# Refining a nanobody against a putative transcriptional regulator

A histidine, able both to pack against neighbours and to form hydrogen bonds, sat in a loop amid an acid-rich site on the target, a putative transcriptional regulator from the Terrabacteria group. Every structure and outcome here came from computation rather than laboratory measurement.

Target sequence: MRELFHPTAEQMCLSTVLNALGDPTRLQIIKNLAHQEETTCACCNIDLTKSALSHHFKVLRESGIINVRIEGKQRFMSIRYDELDARFPGLLESVIRSI

Starting nanobody: EVQLVESGGGVVQPGRSLRLSCAASGFSFSFRAMHWVRQAPGKGLEWIGYINGKGDTNYNPSLKSLVTISRDDSTNTLYLQMNSLRAEDTAIYYCAKDKGGRRISTDPNLFAYWGKGTLVTVSS

Structure prediction before any mutation:
Amino acid sequence: MRELFHPTAEQMCLSTVLNALGDPTRLQIIKNLAHQEETTCACCNIDLTKSALSHHFKVLRESGIINVRIEGKQRFMSIRYDELDARFPGLLESVIRSI
Amino acid sequence: EVQLVESGGGVVQPGRSLRLSCAASGFSFSFRAMHWVRQAPGKGLEWIGYINGKGDTNYNPSLKSLVTISRDDSTNTLYLQMNSLRAEDTAIYYCAKDKGGRRISTDPNLFAYWGKGTLVTVSS
């Protein structure tokens, strides 16, 4: 029970992805994760409670935009670039460039 | 499809500098970590270093003083600057794309996409 739900590329839905990106906090999280690989510091410079941040991470994860890997007490987060680029060509790049 | 094309190799004299290029296409280059790897004649793969999409670099400690990796996201080009070249730097130099989705690996056997390589020969 240590693995979190992540949709497969085929399970990703455009409306769900767009809904997940339609929030200023989640866009900031994506900005923090962009241009790098896996990190534990996705919430740097975000002034929210731990539970509020956890909700935003769950929304991003369950939409398919991010991967969360648990190792011990740490959560390693990354953007699923290859799957998003394959499923929705150009979408994530356009969004990130516009933040 | 992912394509990586190295260029800039050739014959150089010891002590000289050389800059290699890697033209990338078929993926969102600006977001992805990129690696340089070399293989000297009769030797295994030697990881040189990486640069992530933010421009942060990490180098093989044995090569750190000799190399600099940079990127130009406007042209989707990865660079390797090599200084004070020696005969033992003779090798085929490859650029490679990280698998993504995990911590950046320094083990070349785990990279998903590779260029064809460019030969650098350091000889008088």

Numbering runs sequentially along each chain, not by an antibody scheme. The target's site comprised a loop from H35 to E38, a strand containing S78, and helical residues including Y81, D82, D85 and E93. The binder met it with the loops CDR1, CDR2 and CDR3. Each variant was made from, and compared with, the best design so far, called the baseline.

## 1. R32E

The binder's R32, in CDR1, lay against target Y81 and formed a salt bridge with target D82. With glutamate there, the variant was predicted to bind worse and was dropped. It had no reliable pose, but replacing a positive charge with a negative one beside D82 probably turned attraction into repulsion.

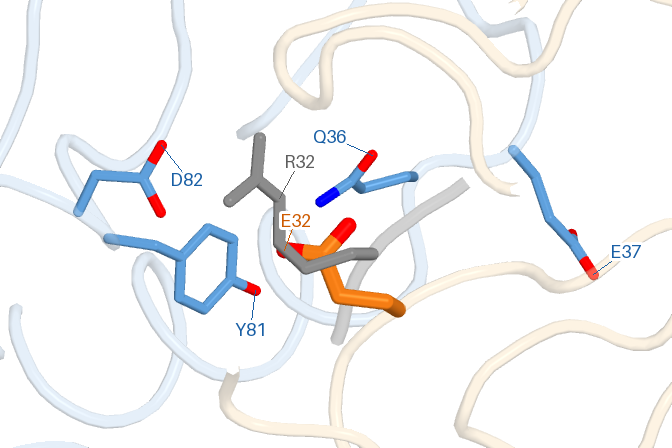
R32E, with the old side chain gray, the new one orange, and target Q36, E37, Y81 and D82 blue. Each close-up shows one of several predicted models, with close polar atoms joined by dashes; the description keeps to bonds found in a majority of the models.

## 2. G53M

In CDR2, G53 shared a backbone-to-backbone hydrogen bond with target H35. The methionine variant was expected to be a weaker binder, so glycine stayed. The complex was too uncertain to interpret, though a long side chain may have been hard to fit so near the target loop.

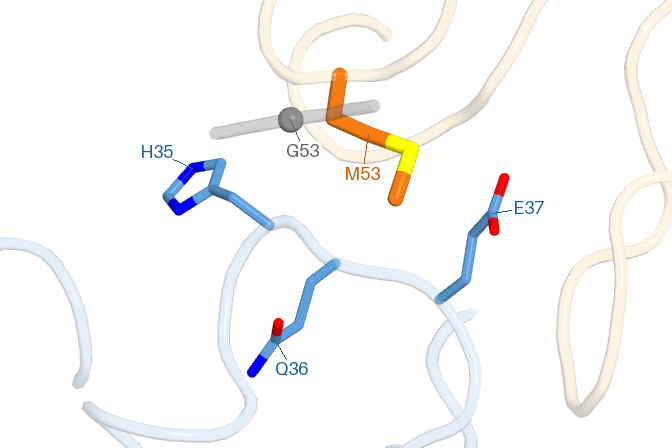
G53M beside target H35, Q36 and E37.

## 3. G53W

Tryptophan next replaced the same glycine, the backbone partner of target H35. This variant was predicted to bind worse and was set aside. No dependable pose emerged, but a rigid double ring plausibly could not fit without displacing CDR2.

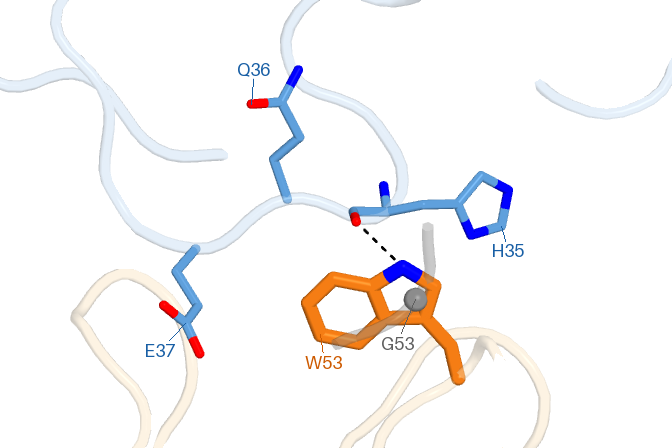
G53W with target H35, Q36 and E37.

## 4. G101Q+R102G

In CDR3, the backbone of G101 hydrogen-bonded to target S78, while R102 sat near the similarly charged target R69. The double substitution was predicted to bind better and became the baseline.

Q101 kept the bond to S78, and G102 made a backbone-to-backbone bond with target E38. The binder's R103 gained a salt bridge to E38 and packing against R69. Less repulsion and a more flexible loop may have helped, although the pair shared the credit.

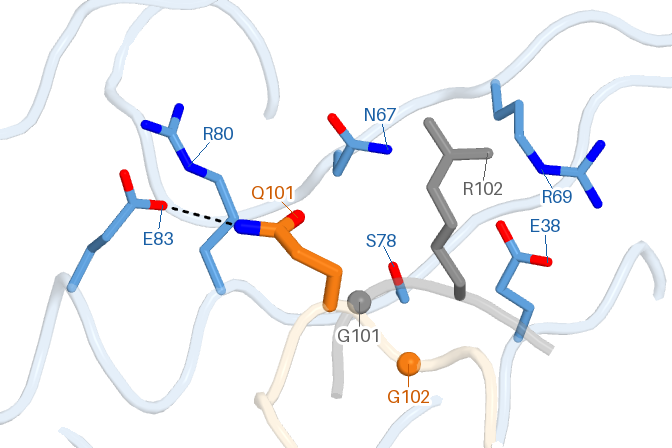
G101Q+R102G among target E38, N67, R69, S78, R80 and E83.

## 5. N52F+G102Y

N52 in CDR2 hydrogen-bonded to target E37, and G102 in CDR3 bonded to the backbone of target E38. With both made aromatic, the design was expected to be a far weaker binder and was discarded. Its placement was unreliable. Crowding near the acidic loop was a possible cause, but neither substitution could be singled out.

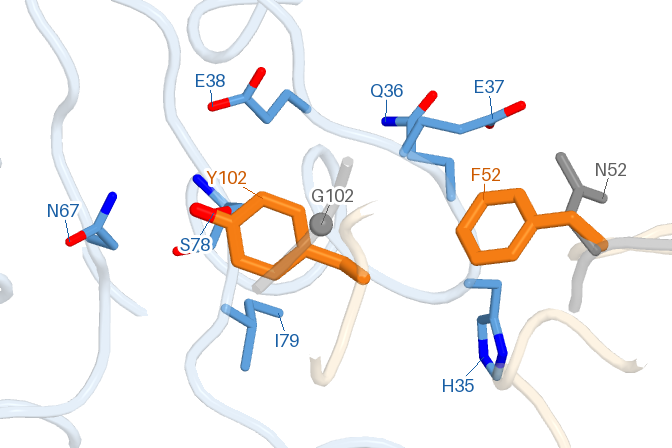
N52F+G102Y laid onto the baseline pose, near target H35, E37, E38 and S78.

## 6. L110E

This substitution put a charge on L110, a CDR3 residue with no consistent target contact. Predicted binding was about the same, and the baseline stood. E110 found no steady partner either. The binder's R103 lost its salt bridge to target E38 and its packing on target R69, suggesting that those contacts were not essential.

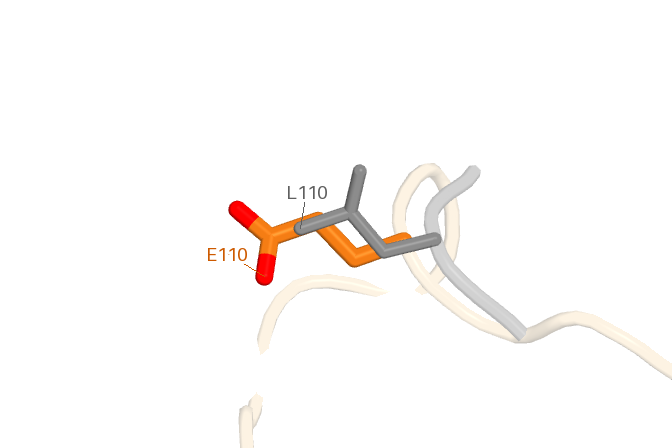
L110E, with no target residue near enough to be drawn.

## 7. R103N

R103 in CDR3 rested against target E38 and R69, pairing with the first while sharing the charge of the second. Asparagine gave a variant predicted to bind worse, so arginine was retained. The shorter side chain only grazed those residues. Lost reach may have mattered, though variant 6 argued against the salt bridge as the whole explanation.

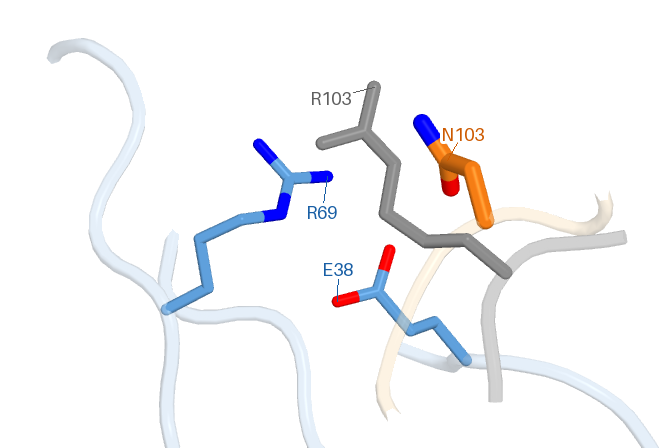
R103N next to target E38 and R69.

## 8. N52S

Serine replaced N52, the CDR2 residue hydrogen-bonded to target E37. The variant was expected to bind about as well as the baseline and was not adopted.

S52 had no lasting contact, and binder G53 and K54 lost their backbone bonds to target H35. New hydrogen bonds in CDR1, from the S28 backbone to target D85 and from S30 to target R97, may have compensated.

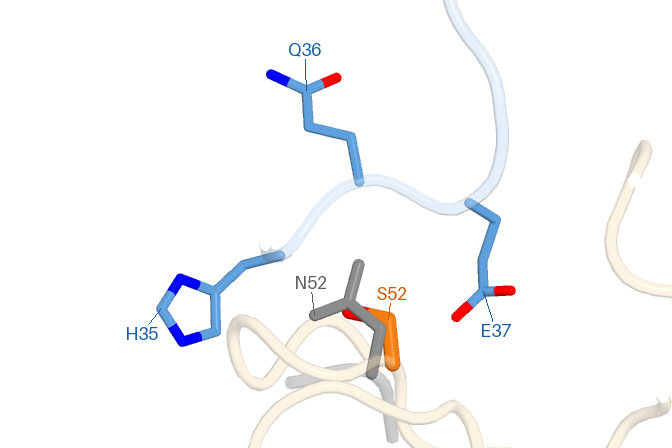
N52S alongside target H35, Q36 and E37.

## 9. S28T

S28 in CDR1 hydrogen-bonded to target D85 and E93. Threonine left predicted binding essentially unchanged, and serine stayed. T28 still bonded to D85 and now leaned on E93, while binder F31 reached target L92. Keeping a hydroxyl on a small side chain probably made the exchange tolerable.

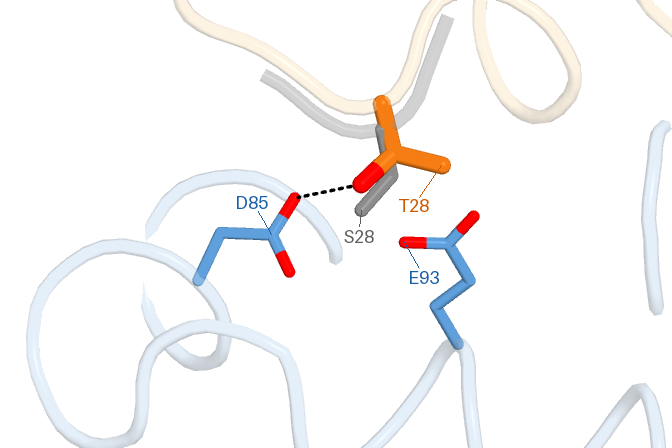
S28T with target D85 and E93.

## 10. G102R

This substitution restored arginine at binder position 102, where glycine bonded to the backbone of target E38. The result was expected to be a weaker binder, and G102 was kept.

R102 preserved that bond and packed against target E38 and R69, but brought a positive charge close to R69. Binder R103 also lost its hold on E38. The reversal isolated a benefit of glycine over arginine, plausibly from avoiding repulsion and crowding.

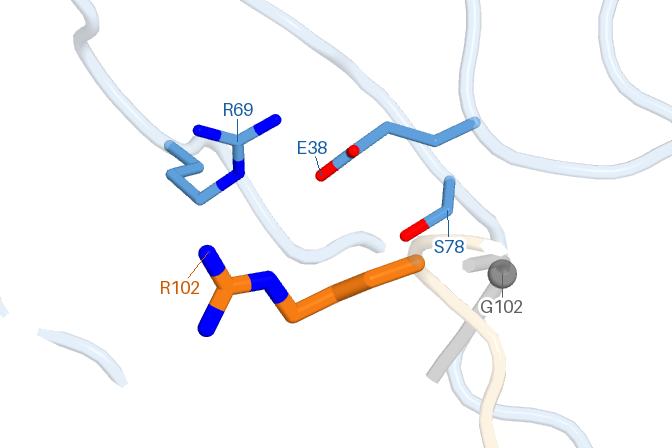
G102R near target E38, R69 and S78.

## 11. F31V+G53L

The ring of F31 in CDR1 nestled among target H35, Y81, E93 and I96, and binder G53 bonded to the H35 backbone. Together, valine and leucine made little difference to predicted binding and were not carried forward.

The pose shifted. V31 kept the ring's partners except H35, which L53 now touched along with target A34. CDR1 gained contacts with target E93, while hydrogen bonds to target H35 and E37 disappeared. Bulk at position 53 thus seemed tolerable in a rearranged interface.

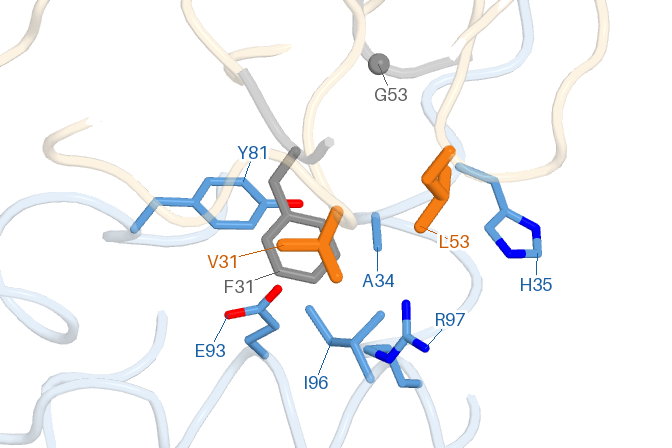
F31V+G53L amid target A34, H35, Y81, E93, I96 and R97.

## 12. D98Q

D98 in CDR3 only brushed target D82. With glutamine in its place, the design was expected to be a stronger binder and became the baseline.

Q98 itself had no steady target contact. However, the backbone of binder G100 gained a hydrogen bond to D82, and binder Q101 packed against target Q36 and bonded to its backbone. Binder R103 lost its packing. Removing a negative charge near D82 probably let this stretch of CDR3 settle closer.

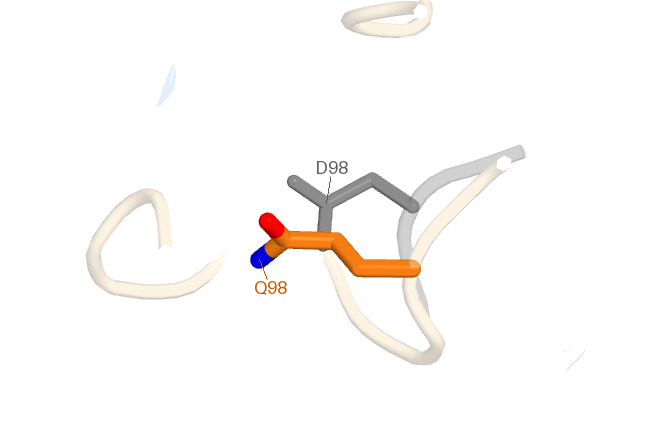
D98Q, with no target residue within drawing distance.

## 13. G53S

Serine was placed at binder position 53, where glycine still bonded to the backbone of target H35. This variant was predicted to bind far better and took over as the baseline.

S53 hydrogen-bonded to both the backbone and the side chain of H35. Binder K54 gave up its H35 contacts, and binder N52 its bond to target E37. Serine apparently offered polar bonding in a space that larger side chains could not easily occupy.

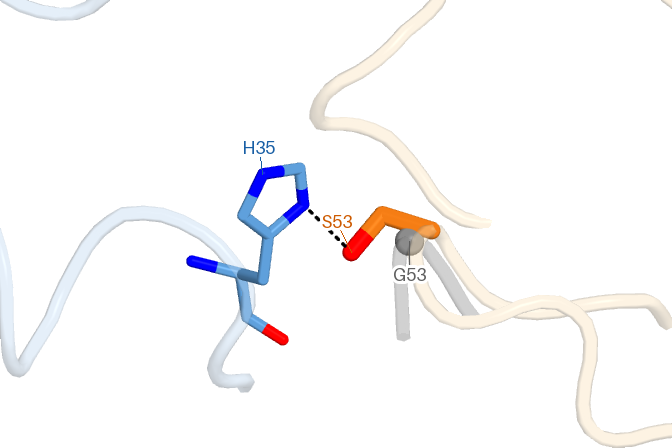
G53S beside target H35.

## 14. Q101Y+I104H

In CDR3, Q101 bonded to the backbones of target Q36 and E38 and lay against target S78 and Y81, while I104 rested on target E37. The paired substitutions were predicted to bind worse and were dropped.

Y101 instead contacted target N67, R80 and E83, hydrogen-bonding to the last, and H104 bonded to E37. These new contacts apparently did not repay the old ones, though the cost could not be assigned to either position.

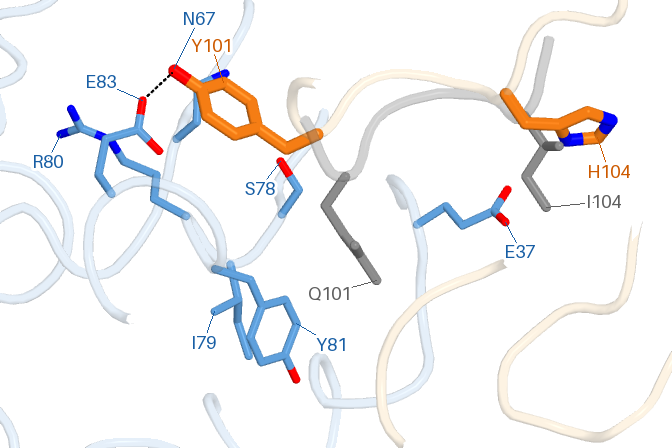
Q101Y+I104H with target E37, N67, S78, R80, Y81 and E83.

## 15. F27K+N52R

F27 in CDR1 made only glancing contact with target D85, as did N52 in CDR2 with target E37. Positive charges at both positions yielded what was expected to be a much weaker binder, leaving the baseline unchanged.

No trustworthy pose was available to explain this. Phenylalanine at position 27 often supports the CDR1 fold, and arginine may have crowded CDR2, so either could have outweighed any attraction to the acids.

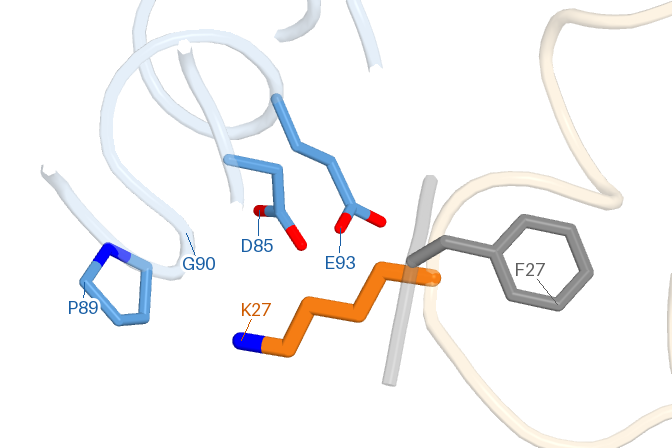
F27K near target D85, P89, G90 and E93.

## 16. S28H

The binder's S28 now held target D85 through both backbone and side chain, and touched target E93. The histidine variant was predicted to bind far worse and was rejected. Its contacts could not be established. Since threonine had been tolerated, the ring was probably too large or poorly shaped to stand in for a hydroxyl.

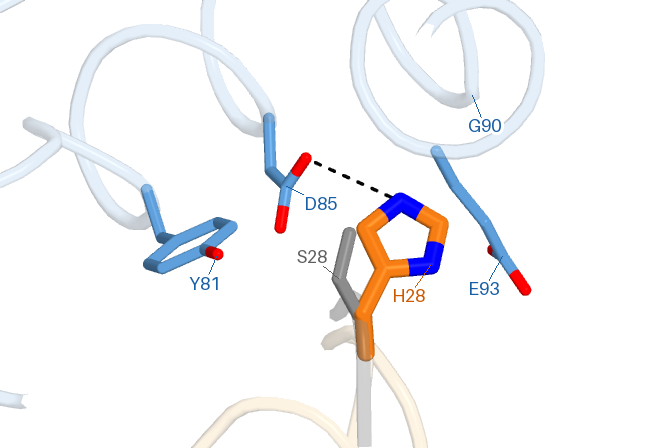
S28H among target Y81, D85, G90 and E93.

## 17. R32N

Neutral asparagine replaced binder R32, which lay on target Y81 and paired with target D82. A far weaker binder was expected, and arginine remained.

N32 scarcely reached either partner, and binder Q101 lost its bond to target Q36 and its packing on target S78. Together with R32E, this suggested that the position needed length and positive charge, not merely the absence of an acid.

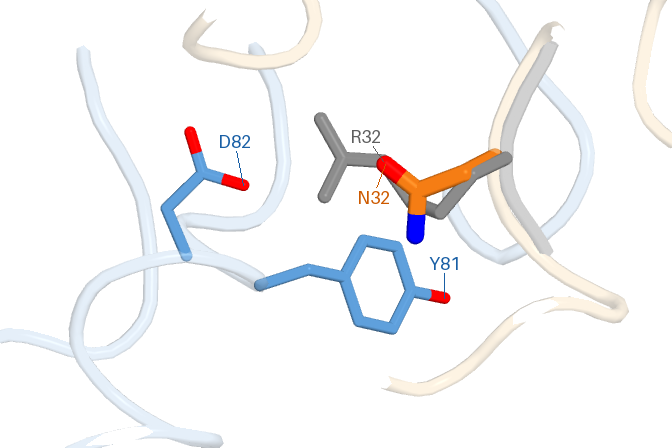
R32N beside target Y81 and D82.

## 18. S53Q+I104N

S53 in CDR2 hydrogen-bonded to target H35, and I104 in CDR3 pressed against target E37. With amides at both positions, the design was predicted to bind much worse and was not kept. It could not be placed reliably. Glutamine may have been too long to reproduce serine's bonds, or asparagine may have sacrificed useful packing.

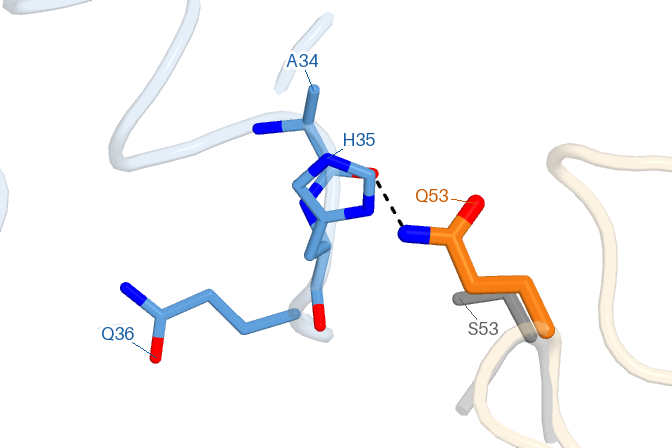
S53Q with target A34, H35 and Q36.

## 19. S30G

S30 in CDR1 hydrogen-bonded to target R97. Removing its side chain left predicted binding about level, and the baseline was retained. G30 merely skimmed target H35, so the bond to R97 seemed to contribute little.

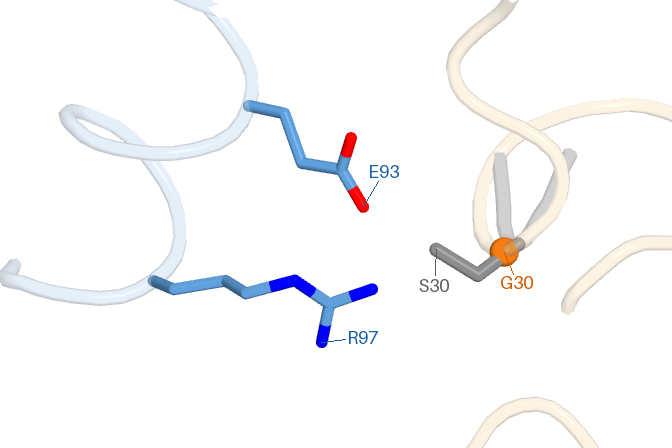
S30G near target E93 and R97.

## The resulting design

The best design was variant 13, which carried G53S+D98Q+G101Q+R102G. It was predicted to bind far better than the starting nanobody, and its interface was modelled with confidence.

Final sequence: EVQLVESGGGVVQPGRSLRLSCAASGFSFSFRAMHWVRQAPGKGLEWIGYINSKGDTNYNPSLKSLVTISRDDSTNTLYLQMNSLRAEDTAIYYCAKQKGQGRISTDPNLFAYWGKGTLVTVSS

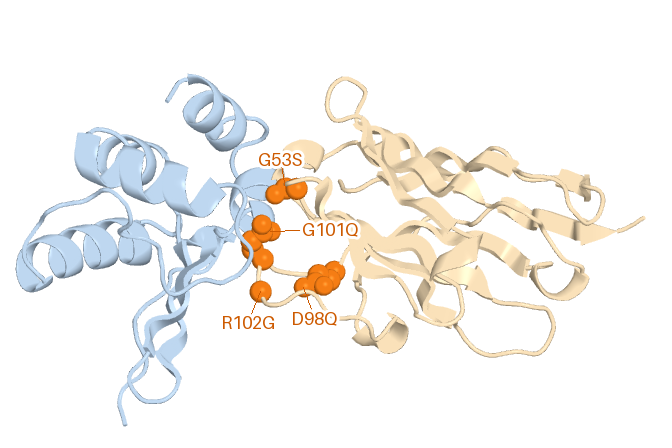
The whole final complex, with the target pale blue, the binder pale orange and the side chains that differ from the start as orange spheres.

## What this target wants from a binder

In CDR1, the predictions favored arginine at 32 to span target Y81 and D82, and a small hydroxyl side chain at 28 facing target D85. Binder F31 supplied packing between the target's loop and helices, though valine was tolerated alongside G53L. In CDR2, they strongly favored serine at 53 to engage target H35.

In CDR3, the preferred design kept K97 paired with target D82 and had neutral glutamine at 98. It combined Q101, which bonded to the target loop's backbone, with glycine at 102, arginine at 103 and I104 against target E37. Binder positions 30 and 110 tolerated the changes tried.

The predictions disfavored losing R32, placing a ring at 28, adding bulk alone at 53, and putting arginine at 102 beside target R69. Large residues at binder position 52 also fared poorly, though only tested in pairs. Overall, they favored well-placed charges and compact polar contacts over simply adding size or positive charge.